Q: The target is a helicase from Endozoicomonas, possibly only one domain of it, and the binder is a nanobody.

Target sequence: MKFRLLLWALGFMMKRASRKSQTFRKTLEGQDLTFQLSSKDGVARHYIVKDEQVYPVSGAITDPTFELSFASASKGFEILTAKNSQEAFMRGVQEQNIVATGDLSKMMWFQTMTSAMKG

Starting nanobody, numbered straight along the chain: QVQLQESGGGLVQAGGSLRLSCVASGRPVSELLMVWFRQAPGKERKFVAAIVLEVTFYAESVKGRFTISRDNAKNTVHLQMNSLKPEDTAVYYCHSPDEETDEEYWGKGTQVTVSS

This is the structural model for those sequences.
Amino acid sequence: MKFRLLLWALGFMMKRASRKSQTFRKTLEGQDLTFQLSSKDGVARHYIVKDEQVYPVSGAITDPTFELSFASASKGFEILTAKNSQEAFMRGVQEQNIVATGDLSKMMWFQTMTSAMKG
Amino acid sequence: QVQLQESGGGLVQAGGSLRLSCVASGRPVSELLMVWFRQAPGKERKFVAAIVLEVTFYAESVKGRFTISRDNAKNTVHLQMNSLKPEDTAVYYCHSPDEETDEEYWGKGTQVTVSS
């Protein structure tokens, strides 16, 4: 499934960036959290952020610091790969294709971190 | 297991173009995360570009100048490098990580040299 492969590939890229990029590590300063990306049709992966490193883990965890739950794997793939990610995220929430739960104050950090990871 | 072979490197003047190829065997490239890295003398390997499914990623220093693509029929990934600069001089490596093992598969690398 495309979404499952994408979540794994994103984990690989974040893990590598946390080890190899000082610019990326700066976005992780002061963060100690776990976030989850999932879809209602059963795909899940969570990501532990600690000590300026990212540790991706397959599967779902209970009570992550925050979670982005997509209405389907297909919608998750579309939103995460959109060129204008802020617009795609906002539209996804508006159309109920994303449900964000947990500590939503971390959303600004998440966007900063993902922008620094993208080349 | 996956075996990778790069080709297409060479000497080119600044502003020129090169097209690198990475031929994979063992698994279809359509099922892999395929990554290009480069390494200048005395430096660490640096990320250049990646492709997984229909999604591409680029280092900021190459965005707009380099294009990664996939040819499933030839089980090959390409890196089209345009508007080359002397700073792009490096050995370019093709890489495909295995999600379930610690083993890393790398090609032998192909030298790209950009003269001013």

The shifts in binding discussed here come from a computer model that scores predicted interfaces; neither the structures nor the outcomes are measured. The first mutant carries p.Val52Leu. Val52 is in the binder's CDR2 loop and sits against the target's Leu5 and Ala9. What does a larger aliphatic side chain do there?

A: Predicted affinity falls, so the starting design remains the running best. Leu52 has no reliably placed contacts in the model. A likely reason is size: the extra carbon may not fit beside Leu5 and Ala9 in this version of the interface.

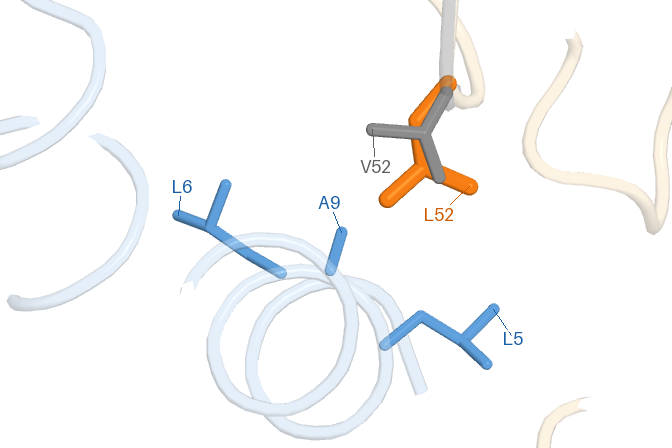
Close-up of p.Val52Leu near target residues Leu5, Leu6 and Ala9, with the old side chain in gray, the new one in orange and the target in blue. Each close-up shows one of several predicted models, with close polar atoms joined by dashes; the discussion ignores those that don't recur across predictions.

Q: The next mutant has p.His95Leu, in CDR3. His95 makes no steady contact with the target. Does a greasy residue change anything?

A: The swap is expected to enhance affinity, and Leu95 is carried forward in the new running best. It just grazes the target's Phe12. Elsewhere, the binder's Leu33 gains contact with Met13, and its Glu104 forms a salt bridge with Arg16. Leucine probably suits the nonpolar surroundings of Phe12 better than histidine does, though the gains at a distance may matter as much.

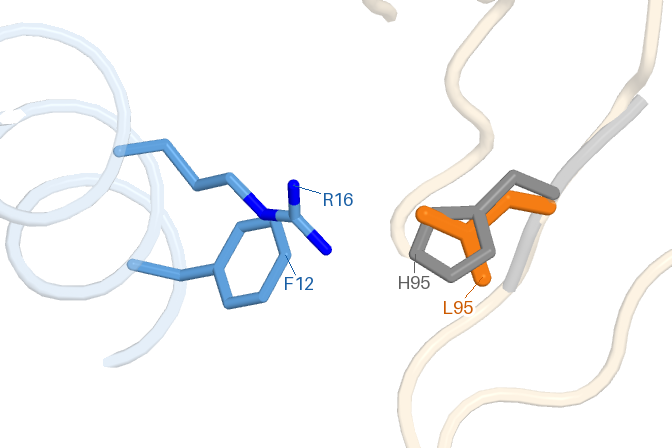
Close-up of p.His95Leu with target residues Phe12 and Arg16.

Q: Now two swaps together: p.Glu31Asp in CDR1 and p.Pro97Leu in CDR3. Glu31 only brushes Leu5 of the target, while Pro97 rests on Trp8 and Phe12. How does the pair fare?

A: It is strongly disfavored by the calculation, and the running best stands. The model can't settle either new side chain against the target. Pro97 had the larger contact to lose, so a poor fit of the bulkier, more flexible leucine is a plausible cause, but the pair doesn't show which swap is responsible.

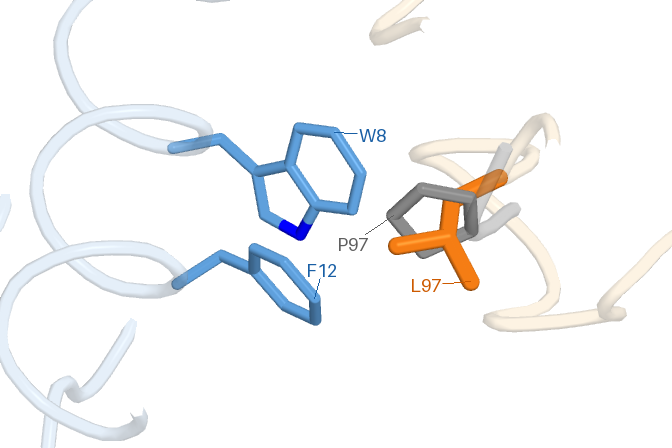
Close-up of p.Pro97Leu with target residues Trp8 and Phe12.

Q: Take p.Glu104Leu, also in CDR3. Glu104 holds the salt bridge to the target's Arg16. Can a nonpolar side chain replace it?

A: Predicted binding is reduced, and Glu104 stays. Leu104 does find a nonpolar partner in Phe12, but the salt bridge is gone, the whole pose shifts, and Leu33 loses Met13. The inference is that contact with Phe12 doesn't repay the lost charge pairing with Arg16.

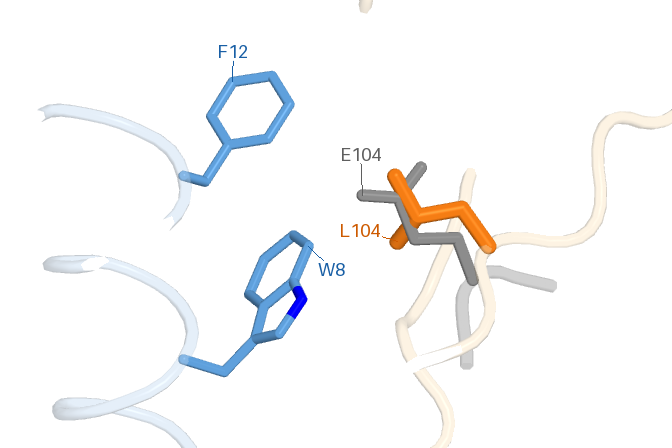
Close-up of p.Glu104Leu with target residues Trp8 and Phe12, the old binder laid onto the new pose.

Q: And p.Leu32Arg, in CDR1? Leu32 has no steady contact with the target.

A: Predicted binding is essentially unchanged, so this swap isn't adopted. Arg32 does no more than graze Leu5. A position with so little contact has little to lose, which probably explains its tolerance of such a large change in polarity.

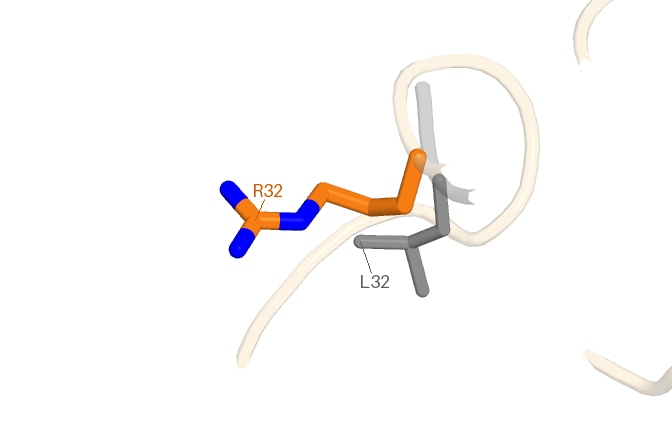
Close-up of p.Leu32Arg, with no target residue close enough to be drawn.

Q: The following mutant changes two CDR3 acids at once, p.Glu99Leu and p.Glu104Val. Glu99 lies against Trp8, and Glu104 pairs with Arg16. What happens without both charges?

A: The pair is expected to hurt affinity badly, and the running best is kept. Neither new residue has a dependable position at the interface. Valine can't form a salt bridge with Arg16, which fits the loss seen with leucine at 104. How much the change at 99 adds can't be told from this pair.

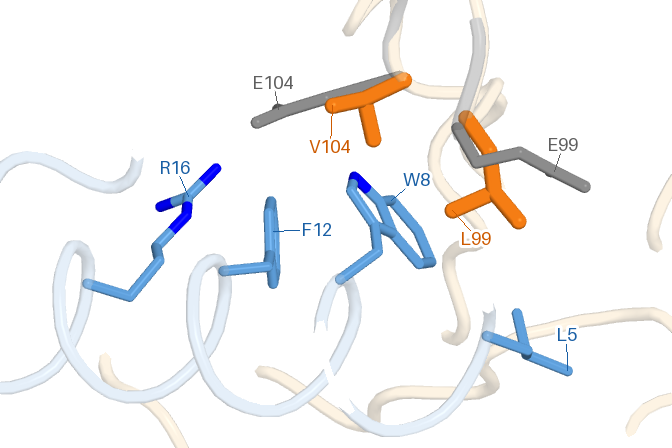
Close-up of p.Glu99Leu and p.Glu104Val with target residues Leu5, Trp8, Phe12 and Arg16, the mutant laid onto the earlier design's pose.

Q: Two swaps already seen singly now come together: p.Leu32Arg and p.Val52Leu. In the running best, Leu32 still lacks a steady contact and Val52 still touches Leu5 and Ala9. Does the combination behave like its parts?

A: Not quite: the pair is favored by the calculation and becomes the running best, carrying Arg32 and Leu52 alongside Leu95. Leu52 now lies on Leu5 and Leu6, while Arg32 has no steady partner. Val55 gains Phe77, and both Leu95 and Glu104 settle on Phe12. In exchange, Leu33 gives up Phe12 and Met13, and Ala50 gives up Met13.

Leu52 fared worse in the starting design, which had His95 and Leu32. Its larger nonpolar surface may be useful only in the newer setting, but the pair doesn't divide the credit.

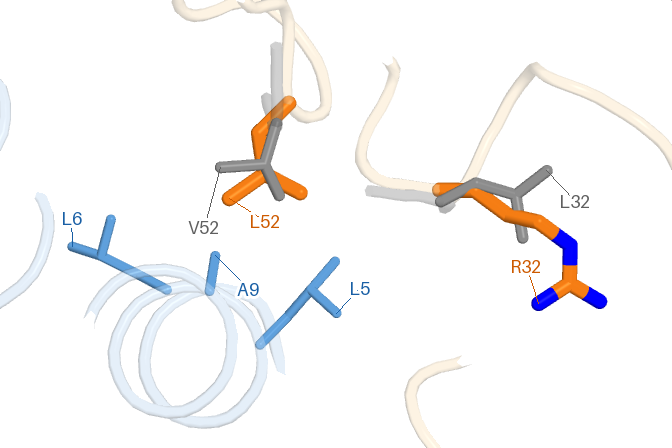
Close-up of p.Val52Leu and p.Leu32Arg with target residues Leu5, Leu6 and Ala9.

Q: Next, p.Leu33His in CDR1 with p.Asp102Glu in CDR3. Leu33 covers Trp8 and Ala9, and Asp102 hydrogen-bonds to Trp8. Is either residue replaceable?

A: Not as a pair: predicted affinity falls steeply, and neither swap is kept. His33 holds on to Trp8 but not Ala9. Glu102 forms a salt bridge with the target's Lys15, yet its hydrogen bond to Trp8 is missing. The pose also moves, and Leu53 loses Lys2 and Phe77. A more polar residue at 33 probably suits this nonpolar patch less well, although the change at 102 may share the blame.

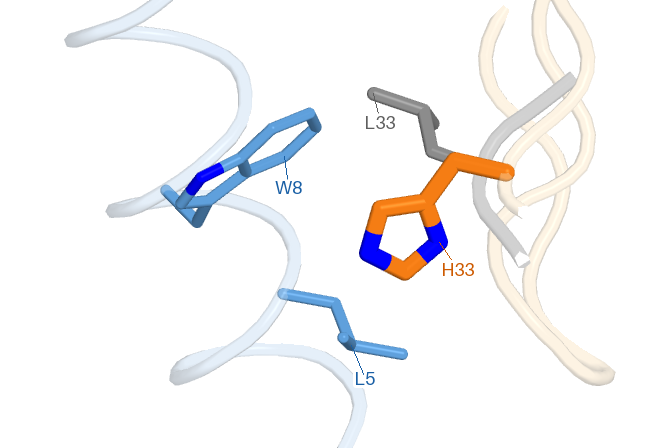
Close-up of p.Leu33His with target residues Leu5 and Trp8, the old binder laid onto the new pose.

Q: Position 33 changes again in p.Leu33Lys, this time with p.Leu53Tyr in CDR2. Leu33 is on Trp8 and Ala9; Leu53 touches Lys2, Leu5 and Phe77. What does the model make of it?

A: Predicted binding is greatly reduced, and the running best survives. Both new side chains lack a trustworthy placement. Putting a positive charge where leucine met Trp8 and Ala9 is a likely problem, but tyrosine's bulk at 53 could be another, and the two aren't separated.

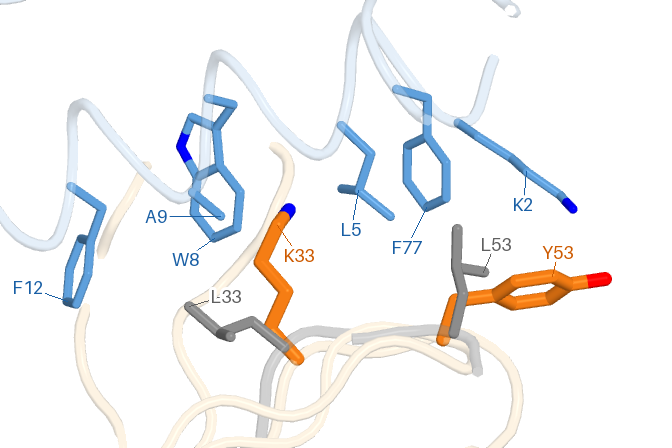
Close-up of p.Leu33Lys and p.Leu53Tyr with target residues Lys2, Leu5, Trp8, Ala9, Phe12 and Phe77, the mutant laid onto the earlier design's pose.

Q: Try p.Ala59Asp, at the end of CDR2. Ala59 makes slight contact with the target's Lys118. Would an acid near that lysine help?

A: It is expected to reduce affinity, so Ala59 remains. Asp59 touches Lys118 as lightly as alanine did and forms no salt bridge, while the binder's Phe47 picks up contact with the same lysine. These contacts don't explain the loss. Opposite charges being near each other is evidently no guarantee of a predicted gain.

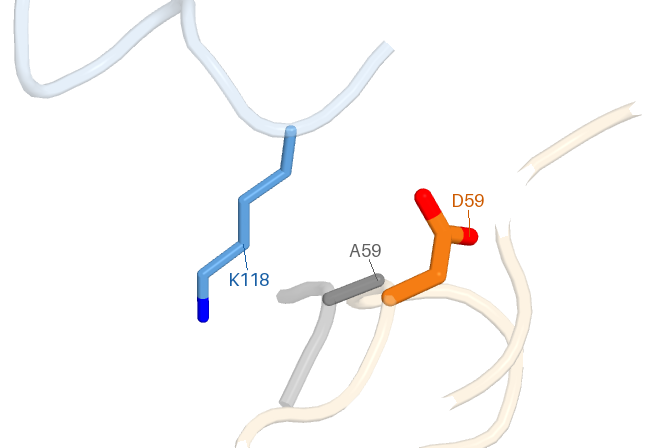
Close-up of p.Ala59Asp with target residue Lys118.

Q: A gentler change at 33, then: p.Leu33Ile alone. Leucine there touches Trp8 and Ala9. Is isoleucine, equally nonpolar and the same size, good enough?

A: The calculation disfavors it, and leucine stays. Ile33 keeps Trp8 but loses Ala9, and Leu53 loses Phe77. Since polarity and size barely change, the branched shape of isoleucine is the probable cause.

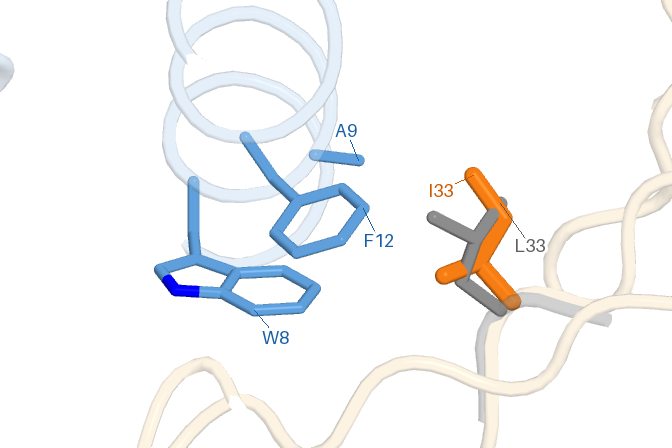
Close-up of p.Leu33Ile with target residues Trp8, Ala9 and Phe12.

Q: The same leucine-to-isoleucine change at 53, p.Leu53Ile, comes with p.Pro97Glu. Leu53 touches Lys2, Leu5 and Phe77, and Pro97 touches Trp8 and Phe12. What is the outcome?

A: A large drop in predicted affinity, with neither swap adopted. Neither replacement can be placed with confidence. Glutamate brings a charge to the nonpolar surfaces of Trp8 and Phe12, a reasonable suspect, but the isoleucine can't be cleared.

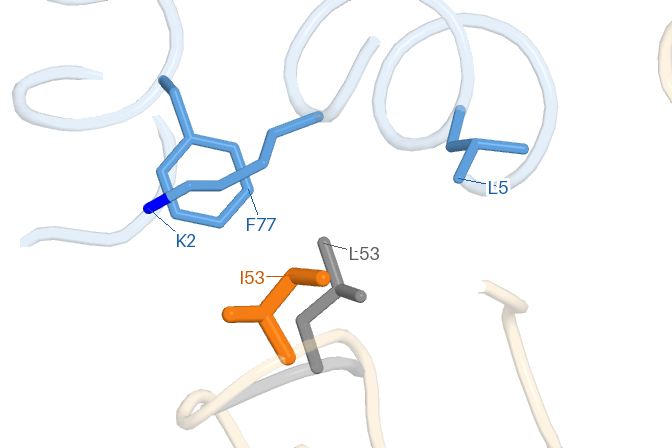
Close-up of p.Leu53Ile with target residues Lys2, Leu5 and Phe77.

Q: Now p.Asp102Gly and p.Glu104Pro, both in CDR3. Asp102 hydrogen-bonds to Trp8; Glu104 touches Phe12 and pairs with Arg16. Can the loop do without these two acids?

A: The mutant is expected to hurt affinity severely, and the running best is unchanged. No clear contacts remain at either position. Neither glycine nor proline has a side chain able to replace an acid's polar contacts, which probably accounts for much of the loss, in proportions the pair leaves open.

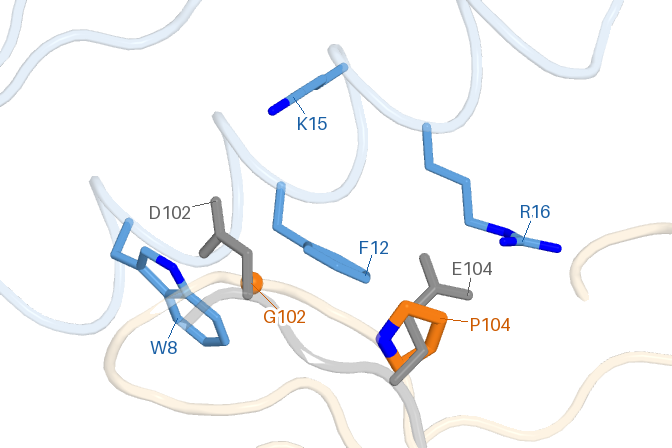
Close-up of p.Asp102Gly and p.Glu104Pro with target residues Trp8, Phe12, Lys15 and Arg16, the mutant laid onto the earlier design's pose.

Q: What if the charge at 104 is kept, with p.Glu104Asp as the only swap? Glu104 still touches Phe12 and pairs with Arg16.

A: Even so, predicted binding is far weaker, and glutamate is retained. The model gives Asp104 no well-defined contact. Aspartate has the same charge on a side chain one carbon shorter, so reach is the likely issue: charge alone doesn't seem to be enough here.

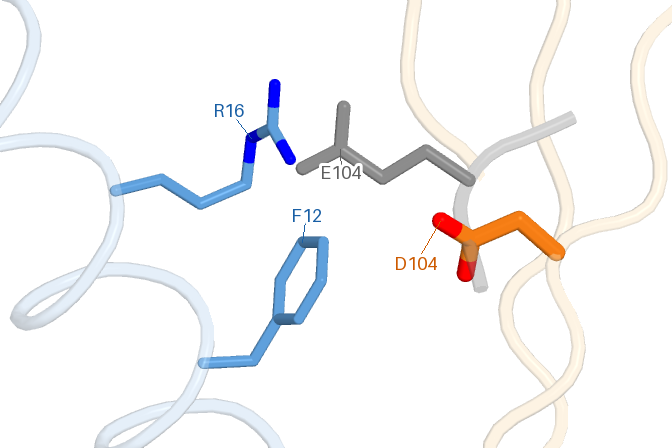
Close-up of p.Glu104Asp with target residues Phe12 and Arg16.

Q: Another acid, in CDR2: p.Glu54Met. Glu54 forms a salt bridge with the target's Lys2. Does methionine, similar in length but uncharged, hold on?

A: Predicted affinity falls, and Glu54 stays. Met54 has no steady contact with the target. Losing the charge pairing with Lys2 is the simplest explanation.

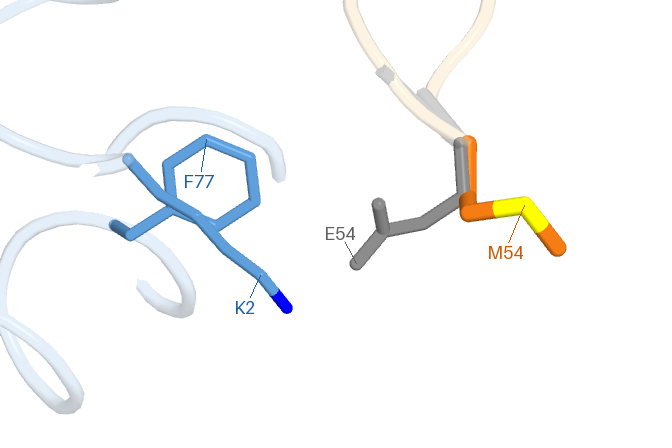
Close-up of p.Glu54Met with target residues Lys2 and Phe77.

Q: Position 97 changes alone in p.Pro97Ala. Proline touches Trp8 and Phe12. Is proline itself needed?

A: Apparently not, as predicted binding is about the same; the swap isn't carried forward. Ala97 still meets Trp8 and Phe12. Leu33 gains Phe12 and Met13, and Glu99 gains a salt bridge with Arg4, while Leu53 loses Phe77. A small nonpolar residue seems to be sufficient at 97.

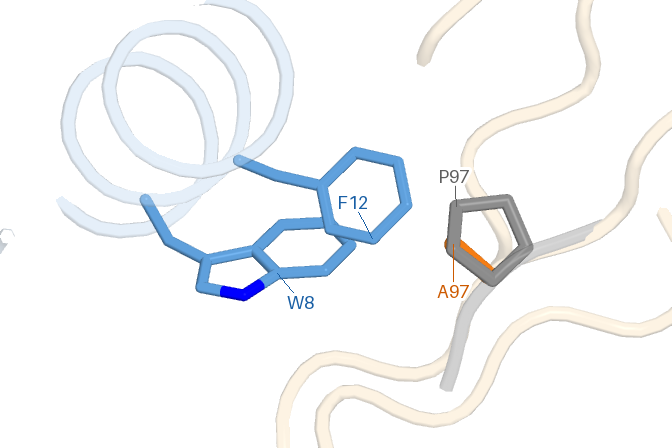
Close-up of p.Pro97Ala with target residues Trp8 and Phe12.

Q: Consider p.Asp98Asn with p.Glu104Arg. Asp98 has only a light touch on Trp8, and Glu104 has its contacts with Phe12 and Arg16. What does reversing the charge at 104 do?

A: The pair is heavily disfavored by the calculation, and the running best holds. Neither new residue has a convincing place in the model. Arg104 would put a positive charge near Arg16, so repulsion is a likely contributor, though Asn98 came with it.

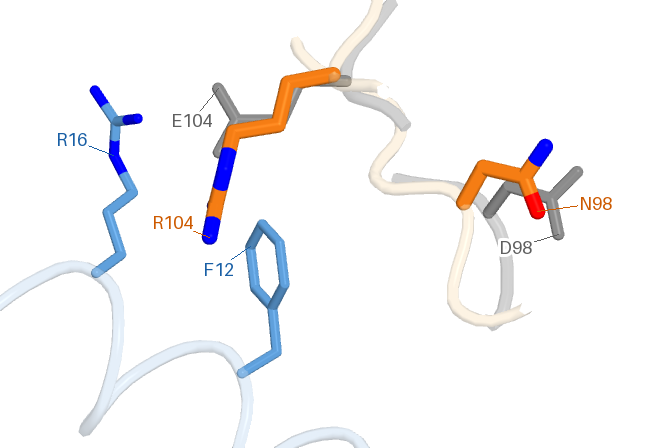
Close-up of p.Glu104Arg and p.Asp98Asn with target residues Phe12 and Arg16, the mutant laid onto the earlier design's pose.

Q: And p.Glu99Tyr, in CDR3? Glu99 lies against Trp8. Does an aromatic ring serve better than an acid?

A: Predicted binding is improved, and Tyr99 joins the running best. It touches both Leu5 and Trp8. Glu100 also gains a salt bridge with the target's Arg45, and Asp102 gains contact with Phe12. The larger aromatic surface probably suits Leu5 and Trp8 better than a charged side chain.

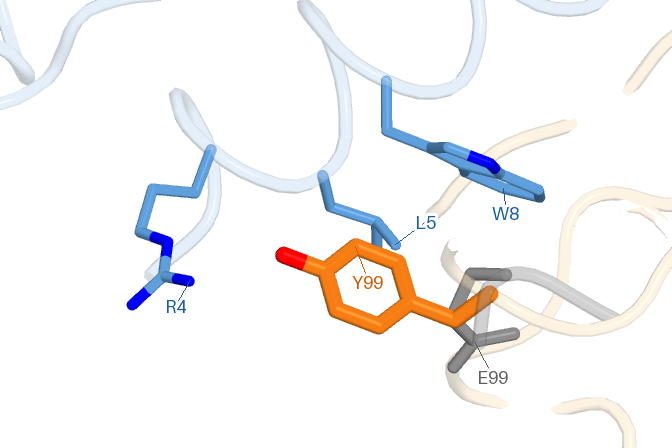
Close-up of p.Glu99Tyr with target residues Arg4, Leu5 and Trp8.

Q: Which design is the overall best, and how does it compare with the start?

A: It is this last mutant, with four swaps from the start: p.His95Leu, p.Leu32Arg, p.Val52Leu and p.Glu99Tyr. Its predicted affinity is far better than the starting design's.

Final design: QVQLQESGGGLVQAGGSLRLSCVASGRPVSERLMVWFRQAPGKERKFVAAILLEVTFYAESVKGRFTISRDNAKNTVHLQMNSLKPEDTAVYYCLSPDYETDEEYWGKGTQVTVSS

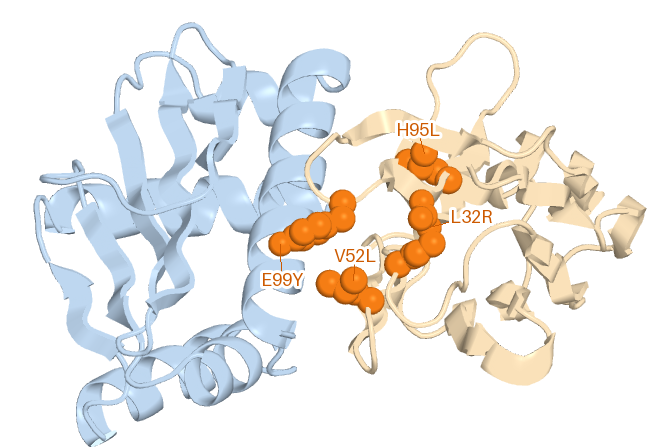
The whole final complex, with the target in pale blue, the binder in pale orange and the side chains that differ from the start as orange spheres.

Q: So what does this target want from a binder?

A: The predictions favor a nonpolar core with acids around it. The core meets the target's Leu5, Trp8, Ala9 and Phe12. At binder position 33 they favor leucine: isoleucine alone does worse, and histidine and lysine fail in pairs. Leu53 looks valuable too, but it was only changed alongside other residues. Leucine is favored at 95, and tyrosine at 99. Position 97 accepts proline or alanine; leucine and glutamate there appear only in failing pairs. Leucine at 52 depends on context, losing in the starting design but present in a pair that gains later.

The acids answer the target's basic residues. Glu104, facing Arg16, is the most demanding: leucine and even aspartate do worse alone, and valine, proline and arginine all occur in poor pairs. Glu54 is favored opposite Lys2. Asp102 contacts Trp8, Phe12 and Lys15 in the final model, but its own importance is unproven because it never changed alone.

What to avoid is trading away a well-placed acid, putting charge into the nonpolar core, or assuming that an acid near a lysine will help, as Ala59 shows. Position 32 tolerates leucine or arginine, so it offers freedom more than binding.